Biochemist: The target is the amidotransferase component of anthranilate synthase from Actinomycetes: MSRPTVAVIDNYDSFTYNLVHYLAELGADPRVFRNDETTIDKLAGHDLLVISPGPCTPTEAGISMDAVKSLSGAMPILGVCLGHQSIAAAFGADVVRTAPVHGKTARISHDNTGVLSGLPDPFTATRYHSLVVDPASFPPELVPNAWVDGLVMGLRHREHPTFGVQFHPESVLSTEGKQLIANFLESGND

The starting design is a 65-residue minibinder: RNYDNLSQAELKRIFYNFVYGTWPGIKYKLKKIEYAHEGDYSFFHAEFLYEWDGKTEEDDIDFQL

Modelled complex:
């Protein structure tokens, strides 16, 4: 199979390099675009889309929400942290404040669907966040599929290969992160 | 990337840029920061106070740039 191209929306995040590194290690061709320096057409020219972590909220994440609205269903999408929140917001869910998590590992429980398929239940991952998707605000298109202590840690679209995770699979302390990203890359296969 | 020769002032700037970039709207006060190595793994270690729910809390973080 030819090397899949992955557009990576960089939300001005220090962790984007780790995501790019894992994508390249798994045989993909990642291409990074700042969230305010690209267009839907440029992103659509790739096989898959990844939306990075970043500061602030989905409405302050440049093209991230518009990319989800335009491209979900047209190409596979993985959103990480802010990217996960941007997916949720693009479909009408609320992103709300929670007690901050300062880079601590947690035991992520999950339902073995989407990018979480075949991962141990639970597995260890790192979290850096003070925002979460409000579980009561989930629209009919999205399904929460991972949790820690009642907080939503992952989601998938019911129909599209569109996936989000609140935790950081690119962290060296997230033991299943590389496999999660491999699962995402495989979702681009027919 | 090699951060071994940074001054305490430079490390302090790295901490505040990181936390205010990652958790905007939360008030932080740095207690200690260092750049550390554990085998081939290198990271910043910081200990700090933050304000949440009307209380001052203490925490620590290991992070990379």
């Amino acid at each position: 199979m030819s090397r899949p191209t992955v557009a990576v929306i960089d939300n001005y995040d220090s962790f984007t390099y780790n995501l790019v590194h894992y994508l390249a290690e798994l045989g993909a061709d990642p291409r990074v675009f700042r969230n305010d320096e690209t267009t839907i057409d440029k992103l659509a020219g790739h096989d898959l889309l990844v939306i990075s972590p970043g500061p602030c909220t989905p409405t302050e994440a440049g093209i991230s929400m518009d990319a989800v609205k335009s491209l979900s269903g047209a190409m596979p999408i993985l959103g990480v942290c802010l990217g996960h929140q941007s997916i949720a917001a693009a479909f009408g869910a609320d992103v709300v404040r929670t007690a901050p998590v300062h880079g601590k590992t947690a035991r992520i429980s999950h339902d073995n669907t989407g990018v979480l398929s075949g991962l141990p239940d639970p597995f260890t991952a790192t979290r850096y966040h003070s925002l979460v998707v409000d579980p009561a605000s989930f629209p009919p298109e999205l399904v929460p599929n991972a949790w820690v202590d009642g907080l939503v840690m992952g989601l998938r679209h019911r129909e599209h290969p569109t996936f989000g995770v609140q935790f950081h699979p690119e962290s060296v302390l997230s033991t299943e992160g590389k496999q999660l990203i491999a699962n995402f890359l495989e979702s681009g296969n027919d | 990337r090699n951060y071994d020769n940074l001054s305490q002032a430079e490390l302090k700037r790295i901490f505040y840029n990181f936390v205010y970039g990652t958790w905007p709207g939360i008030k932080y006060k740095l207690k200690k920061i260092e750049y550390a190595h554990e085998g081939d793994y290198s990271f910043f270690h910081a200990e700090f106070l933050y304000e949440w729910d009307g209380k001052t809390e203490e925490d620590d973080i290991d992070f990379q740039l």

How does it sit?

Structural biologist: Binder Y28, F48, Y50 and I61 gather around target H102, while binder W23 and W52 cover nearby residues. Binder D59 and D60 form salt bridges with target K104. Every structure and binding outcome here is computed, not measured.

Biochemist: What does Y50W/L65K do?

Structural biologist: Binder Y50, in the second strand, rests on target P100 and H102, and terminal L65 grazes target S14. The mutant is a poorer predicted binder, so the starting design remains the incumbent. Both new residues keep those contacts, which leaves the loss unexplained.

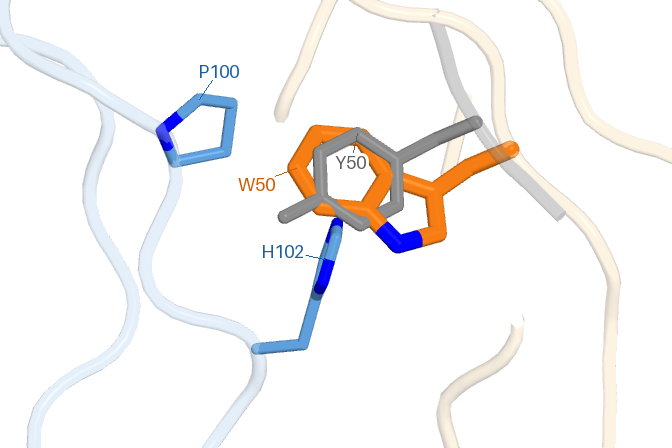
Y50W beside target P100 and H102, with the old side chain gray, the new one orange and target residues blue. In every panel, a dashed line is a polar contact in that particular model; the discussion ignores those that don't recur across predictions.

Biochemist: And W23F/Y28E?

Structural biologist: Binder W23, in a loop, lies against target V101, H102, Y128 and S130 and hydrogen-bonds to the V101 and H129 backbone. Binder Y28, in the first strand, packs against and hydrogen-bonds to target H102. The modelled interaction gets stronger, making this the incumbent. F23 gives up the hydrogen bonds, E28 keeps only its bond to H102, and binder G21 and P24 gain contacts with target C56. The smaller ring may let the loop settle, but neither mutation is isolated.

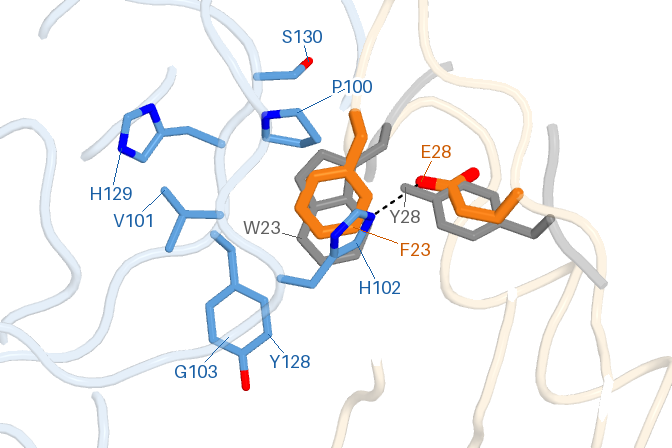
W23F and Y28E near target V101, H102, Y128, H129 and S130.

Biochemist: How about G21K/E28D?

Structural biologist: Binder G21, in the helix, makes a backbone hydrogen bond with target C56, and binder E28 bonds to target H102. The predicted loss is large, with no reliable placement of the binder. Lysine may crowd the close backbone approach, or the shorter aspartate may fall short of the histidine.

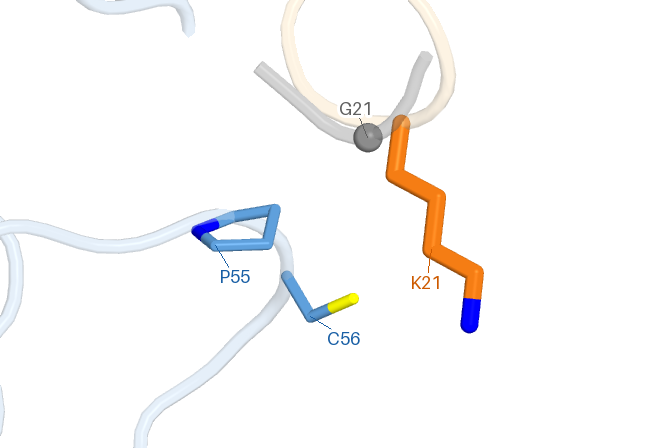
G21K beside target P55 and C56.

Biochemist: What happens with I26Y/L65T?

Structural biologist: The binder's loop residue I26 sits on target P100, while L65 has no consistent contact here. This mutant is predicted to bind far more weakly. Yet Y26 adds hydrogen bonds to target R97 and the T98 backbone, and T65 skims target S14. Binder P24 loses its bond to target S130, so the ring may disturb the loop, but the contacts hardly explain such a drop.

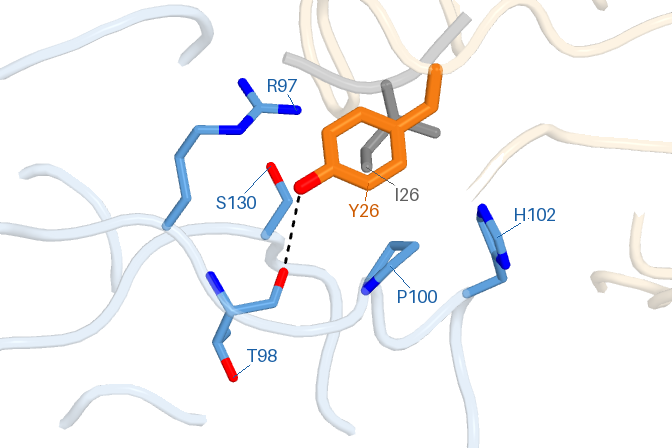
I26Y near target R97, T98, P100 and S130.

Biochemist: And K12E/F23Y?

Structural biologist: Binder K12, in the helix, has no lasting target contact, and F23 lies against target H102, Y128, H129 and S130. This is a better predicted binder and becomes the incumbent. Y23 also reaches target P100 and V101 and hydrogen-bonds to the V101 backbone. Its hydroxyl is a plausible cause, although E12, still out of contact, could contribute through charge or helix stability.

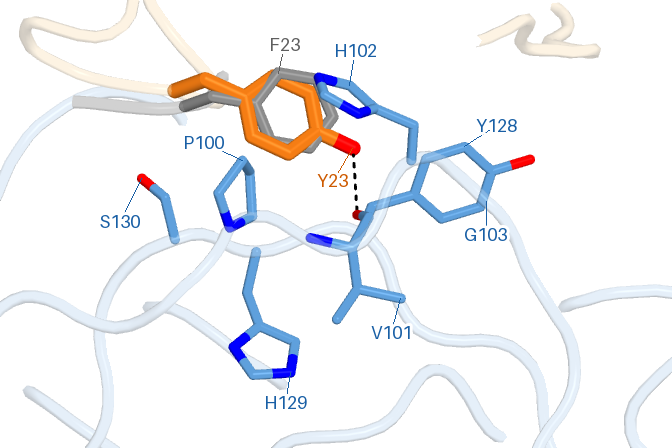
F23Y among target P100, V101, H102, Y128, H129 and S130.

Biochemist: What about F18M?

Structural biologist: Binder F18 packs from the helix against target F15 and Y128. The mutant is less likely to bind, by the model. M18 holds neither contact, and binder Y23 loses its hold on target P100 and V101. A flat ring probably fits these aromatic partners better than a flexible chain, and may help position the loop.

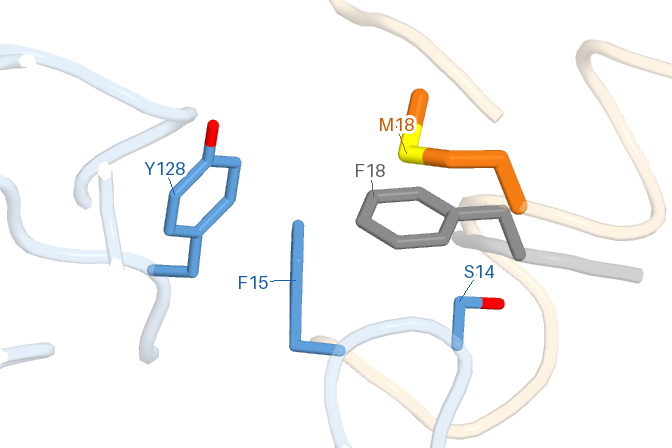
F18M near target F15 and Y128.

Biochemist: How does F63R fare?

Structural biologist: Binder F63, in the third strand, only brushes target Y128. Predicted binding weakens sharply, and the model cannot settle on a pose. So light a contact doesn't explain that. Perhaps the ring supports the binder's own packing, where a charge would be unwelcome.

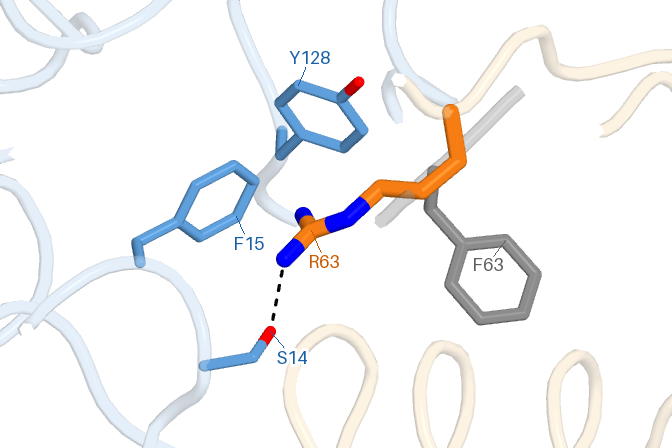
F63R near target S14, F15 and Y128.

Biochemist: And F48N/I61R?

Structural biologist: From neighboring binder strands, F48 touches target H102, and I61 touches target H102 and Y128. The result is a much poorer predicted binder with no trustworthy pose. Polar side chains probably spoil the hydrophobic surface around the histidine, though either mutation could be responsible.

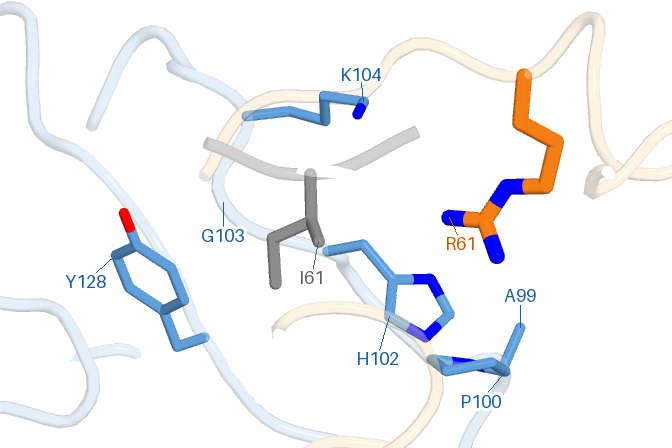
I61R near target H102, K104 and Y128, with the mutant overlaid on the incumbent's pose.

Biochemist: What does Y50I do?

Structural biologist: Binder Y50 still spans target P100 and H102. The modelled interaction gets far weaker, and the placement becomes uncertain. Isoleucine suits a strand, but probably lacks the reach and flat face to cover both target rings.

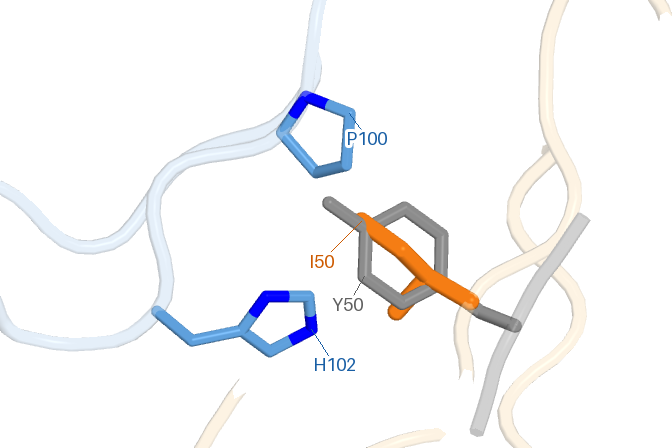
Y50I beside target P100 and H102.

Biochemist: How about W52E/L65E?

Structural biologist: Binder W52, in the second strand, covers target R97 through P100, and L65 lightly meets target S14. This brings a large predicted loss and no dependable pose. Removing the broad indole seems the likelier cause, though the mutations aren't separated.

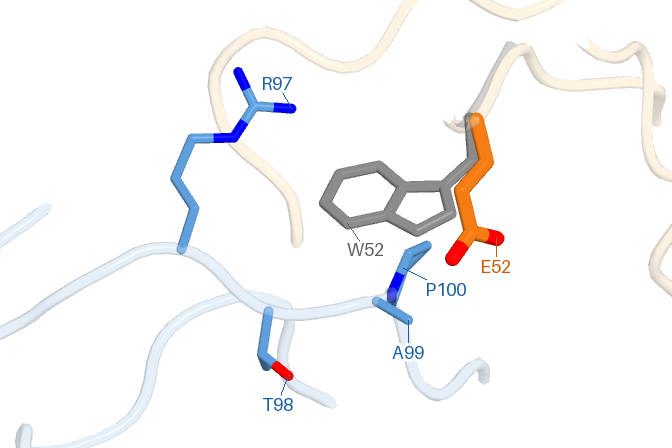
W52E near target R97, T98, A99 and P100, with the mutant overlaid on the incumbent's pose.

Biochemist: And F18M/Y50K?

Structural biologist: Binder F18 contacts target F15 and Y128, and binder Y50 contacts target P100 and H102. The mutant is far less likely to bind, by the model, which finds no convincing arrangement. F18M alone cost less, so lysine probably adds to the damage by replacing another ring with a flexible, charged chain.

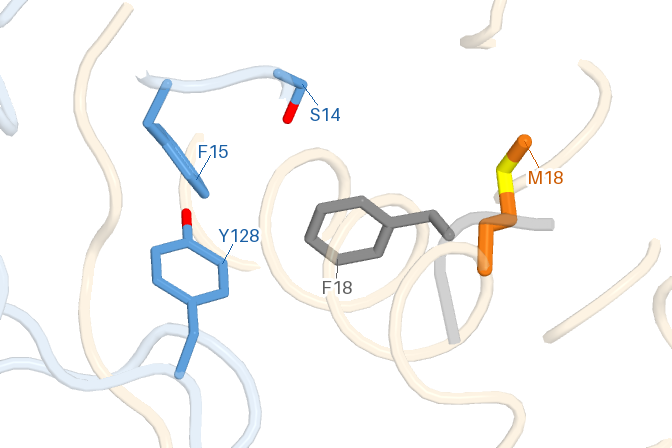
F18M near target F15 and Y128, with the mutant overlaid on the incumbent's pose.

Biochemist: What about L65V?

Structural biologist: Binder L65 is just within reach of target S14. Predicted binding is essentially unchanged, and the incumbent stays. Valine makes the same faint contact, suggesting that little depends on the size of this side chain.

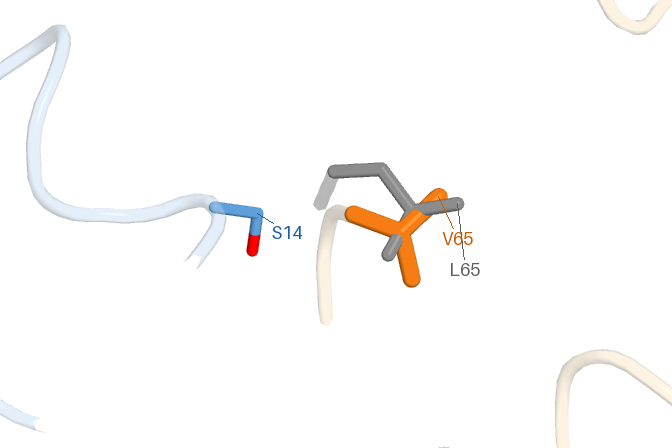
L65V beside target S14.

Biochemist: And F48Y/Y50F?

Structural biologist: Both binder rings meet target H102, and Y50 also meets target P100. The mutant is predicted to bind much more weakly, without a credible pose. In effect a hydroxyl moves between the rings. It may crowd position 48 or be missed at 50, so aromatic character alone seems insufficient.

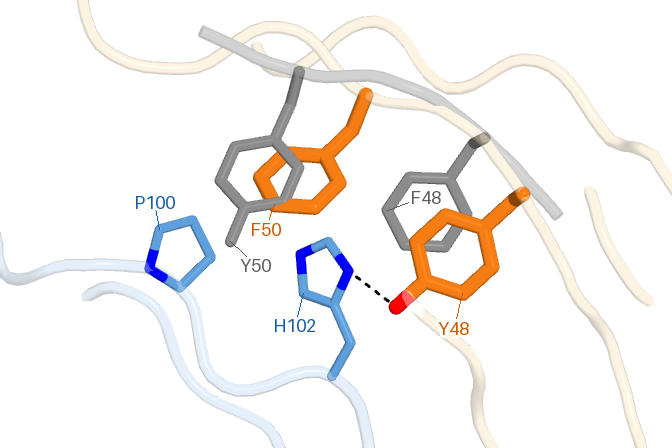
F48Y and Y50F beside target P100 and H102.

Biochemist: What happens with E28Y?

Structural biologist: Binder E28 hydrogen-bonds to target H102. Restoring tyrosine gives a predicted gain and a new incumbent. Y28 keeps the bond and also packs against the histidine, as binder D59 now does. That fuller enclosure probably helps, and suggests that W23F/Y28E gained despite its glutamate.

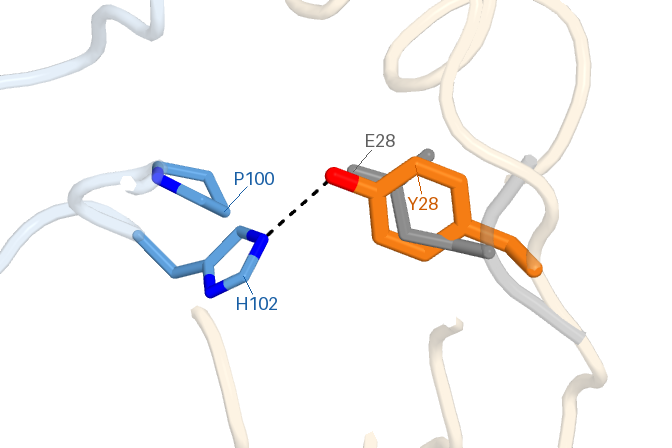
E28Y near target P100 and H102.

Biochemist: And T22H/Y23F?

Structural biologist: Binder T22, in the helix, touches target Y128, and Y23 lies among target P100 to H102 and Y128 to S130, bonding to the V101 backbone. The modelled interaction gets weaker. H22 instead bonds to target D13 and touches target P55, while F23 loses the P100 and V101 contacts, hydrogen bond included. That fits a useful hydroxyl at 23, although T22H may share the blame.

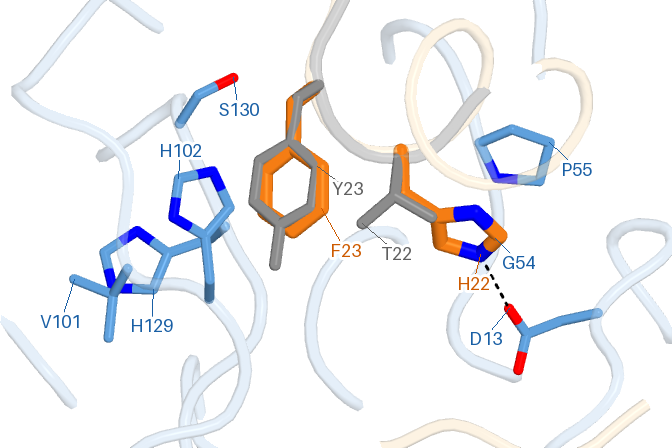
T22H and Y23F near target D13, P55, V101, H102, H129 and S130.

Biochemist: Which design comes out best overall?

Structural biologist: The incumbent from E28Y: RNYDNLSQAELERIFYNFVYGTYPGIKYKLKKIEYAHEGDYSFFHAEFLYEWDGKTEEDDIDFQL

It differs from the start by K12E/W23Y and is a far better predicted binder, with a confidently modelled interface.

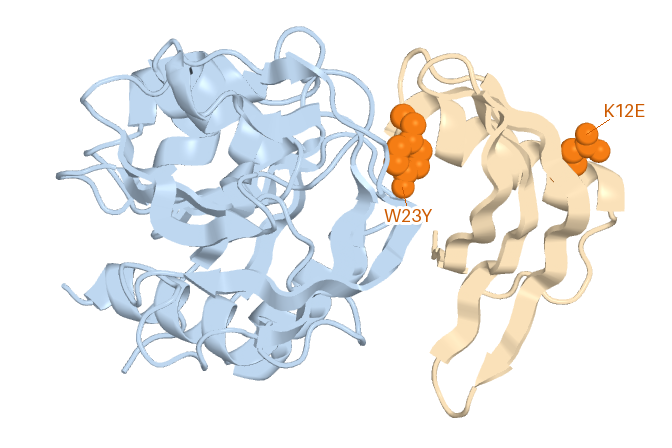
The whole final complex, with the target pale blue, the binder pale orange and side chains that differ from the start as orange spheres.

Biochemist: So what does this target want from a binder?

Structural biologist: The predictions favor enclosing target H102 with binder Y28, F48, Y50 and I61, with tyrosine the best residue tried at 50. They favor tyrosine at binder 23, bonding to the target V101 backbone, phenylalanine at 18 against target F15 and Y128, and phenylalanine at 63. Glycine at 21 by target C56, and isoleucine at 26 and tryptophan at 52 on target P100, look worth keeping, though each was changed only alongside another mutation. Acidic D59 and D60 pair with target K104 but were never varied, and binder 65 tolerates valine. The predictions argue against replacing the binder's interface rings with charged or aliphatic side chains, or assuming that one aromatic can stand in for another.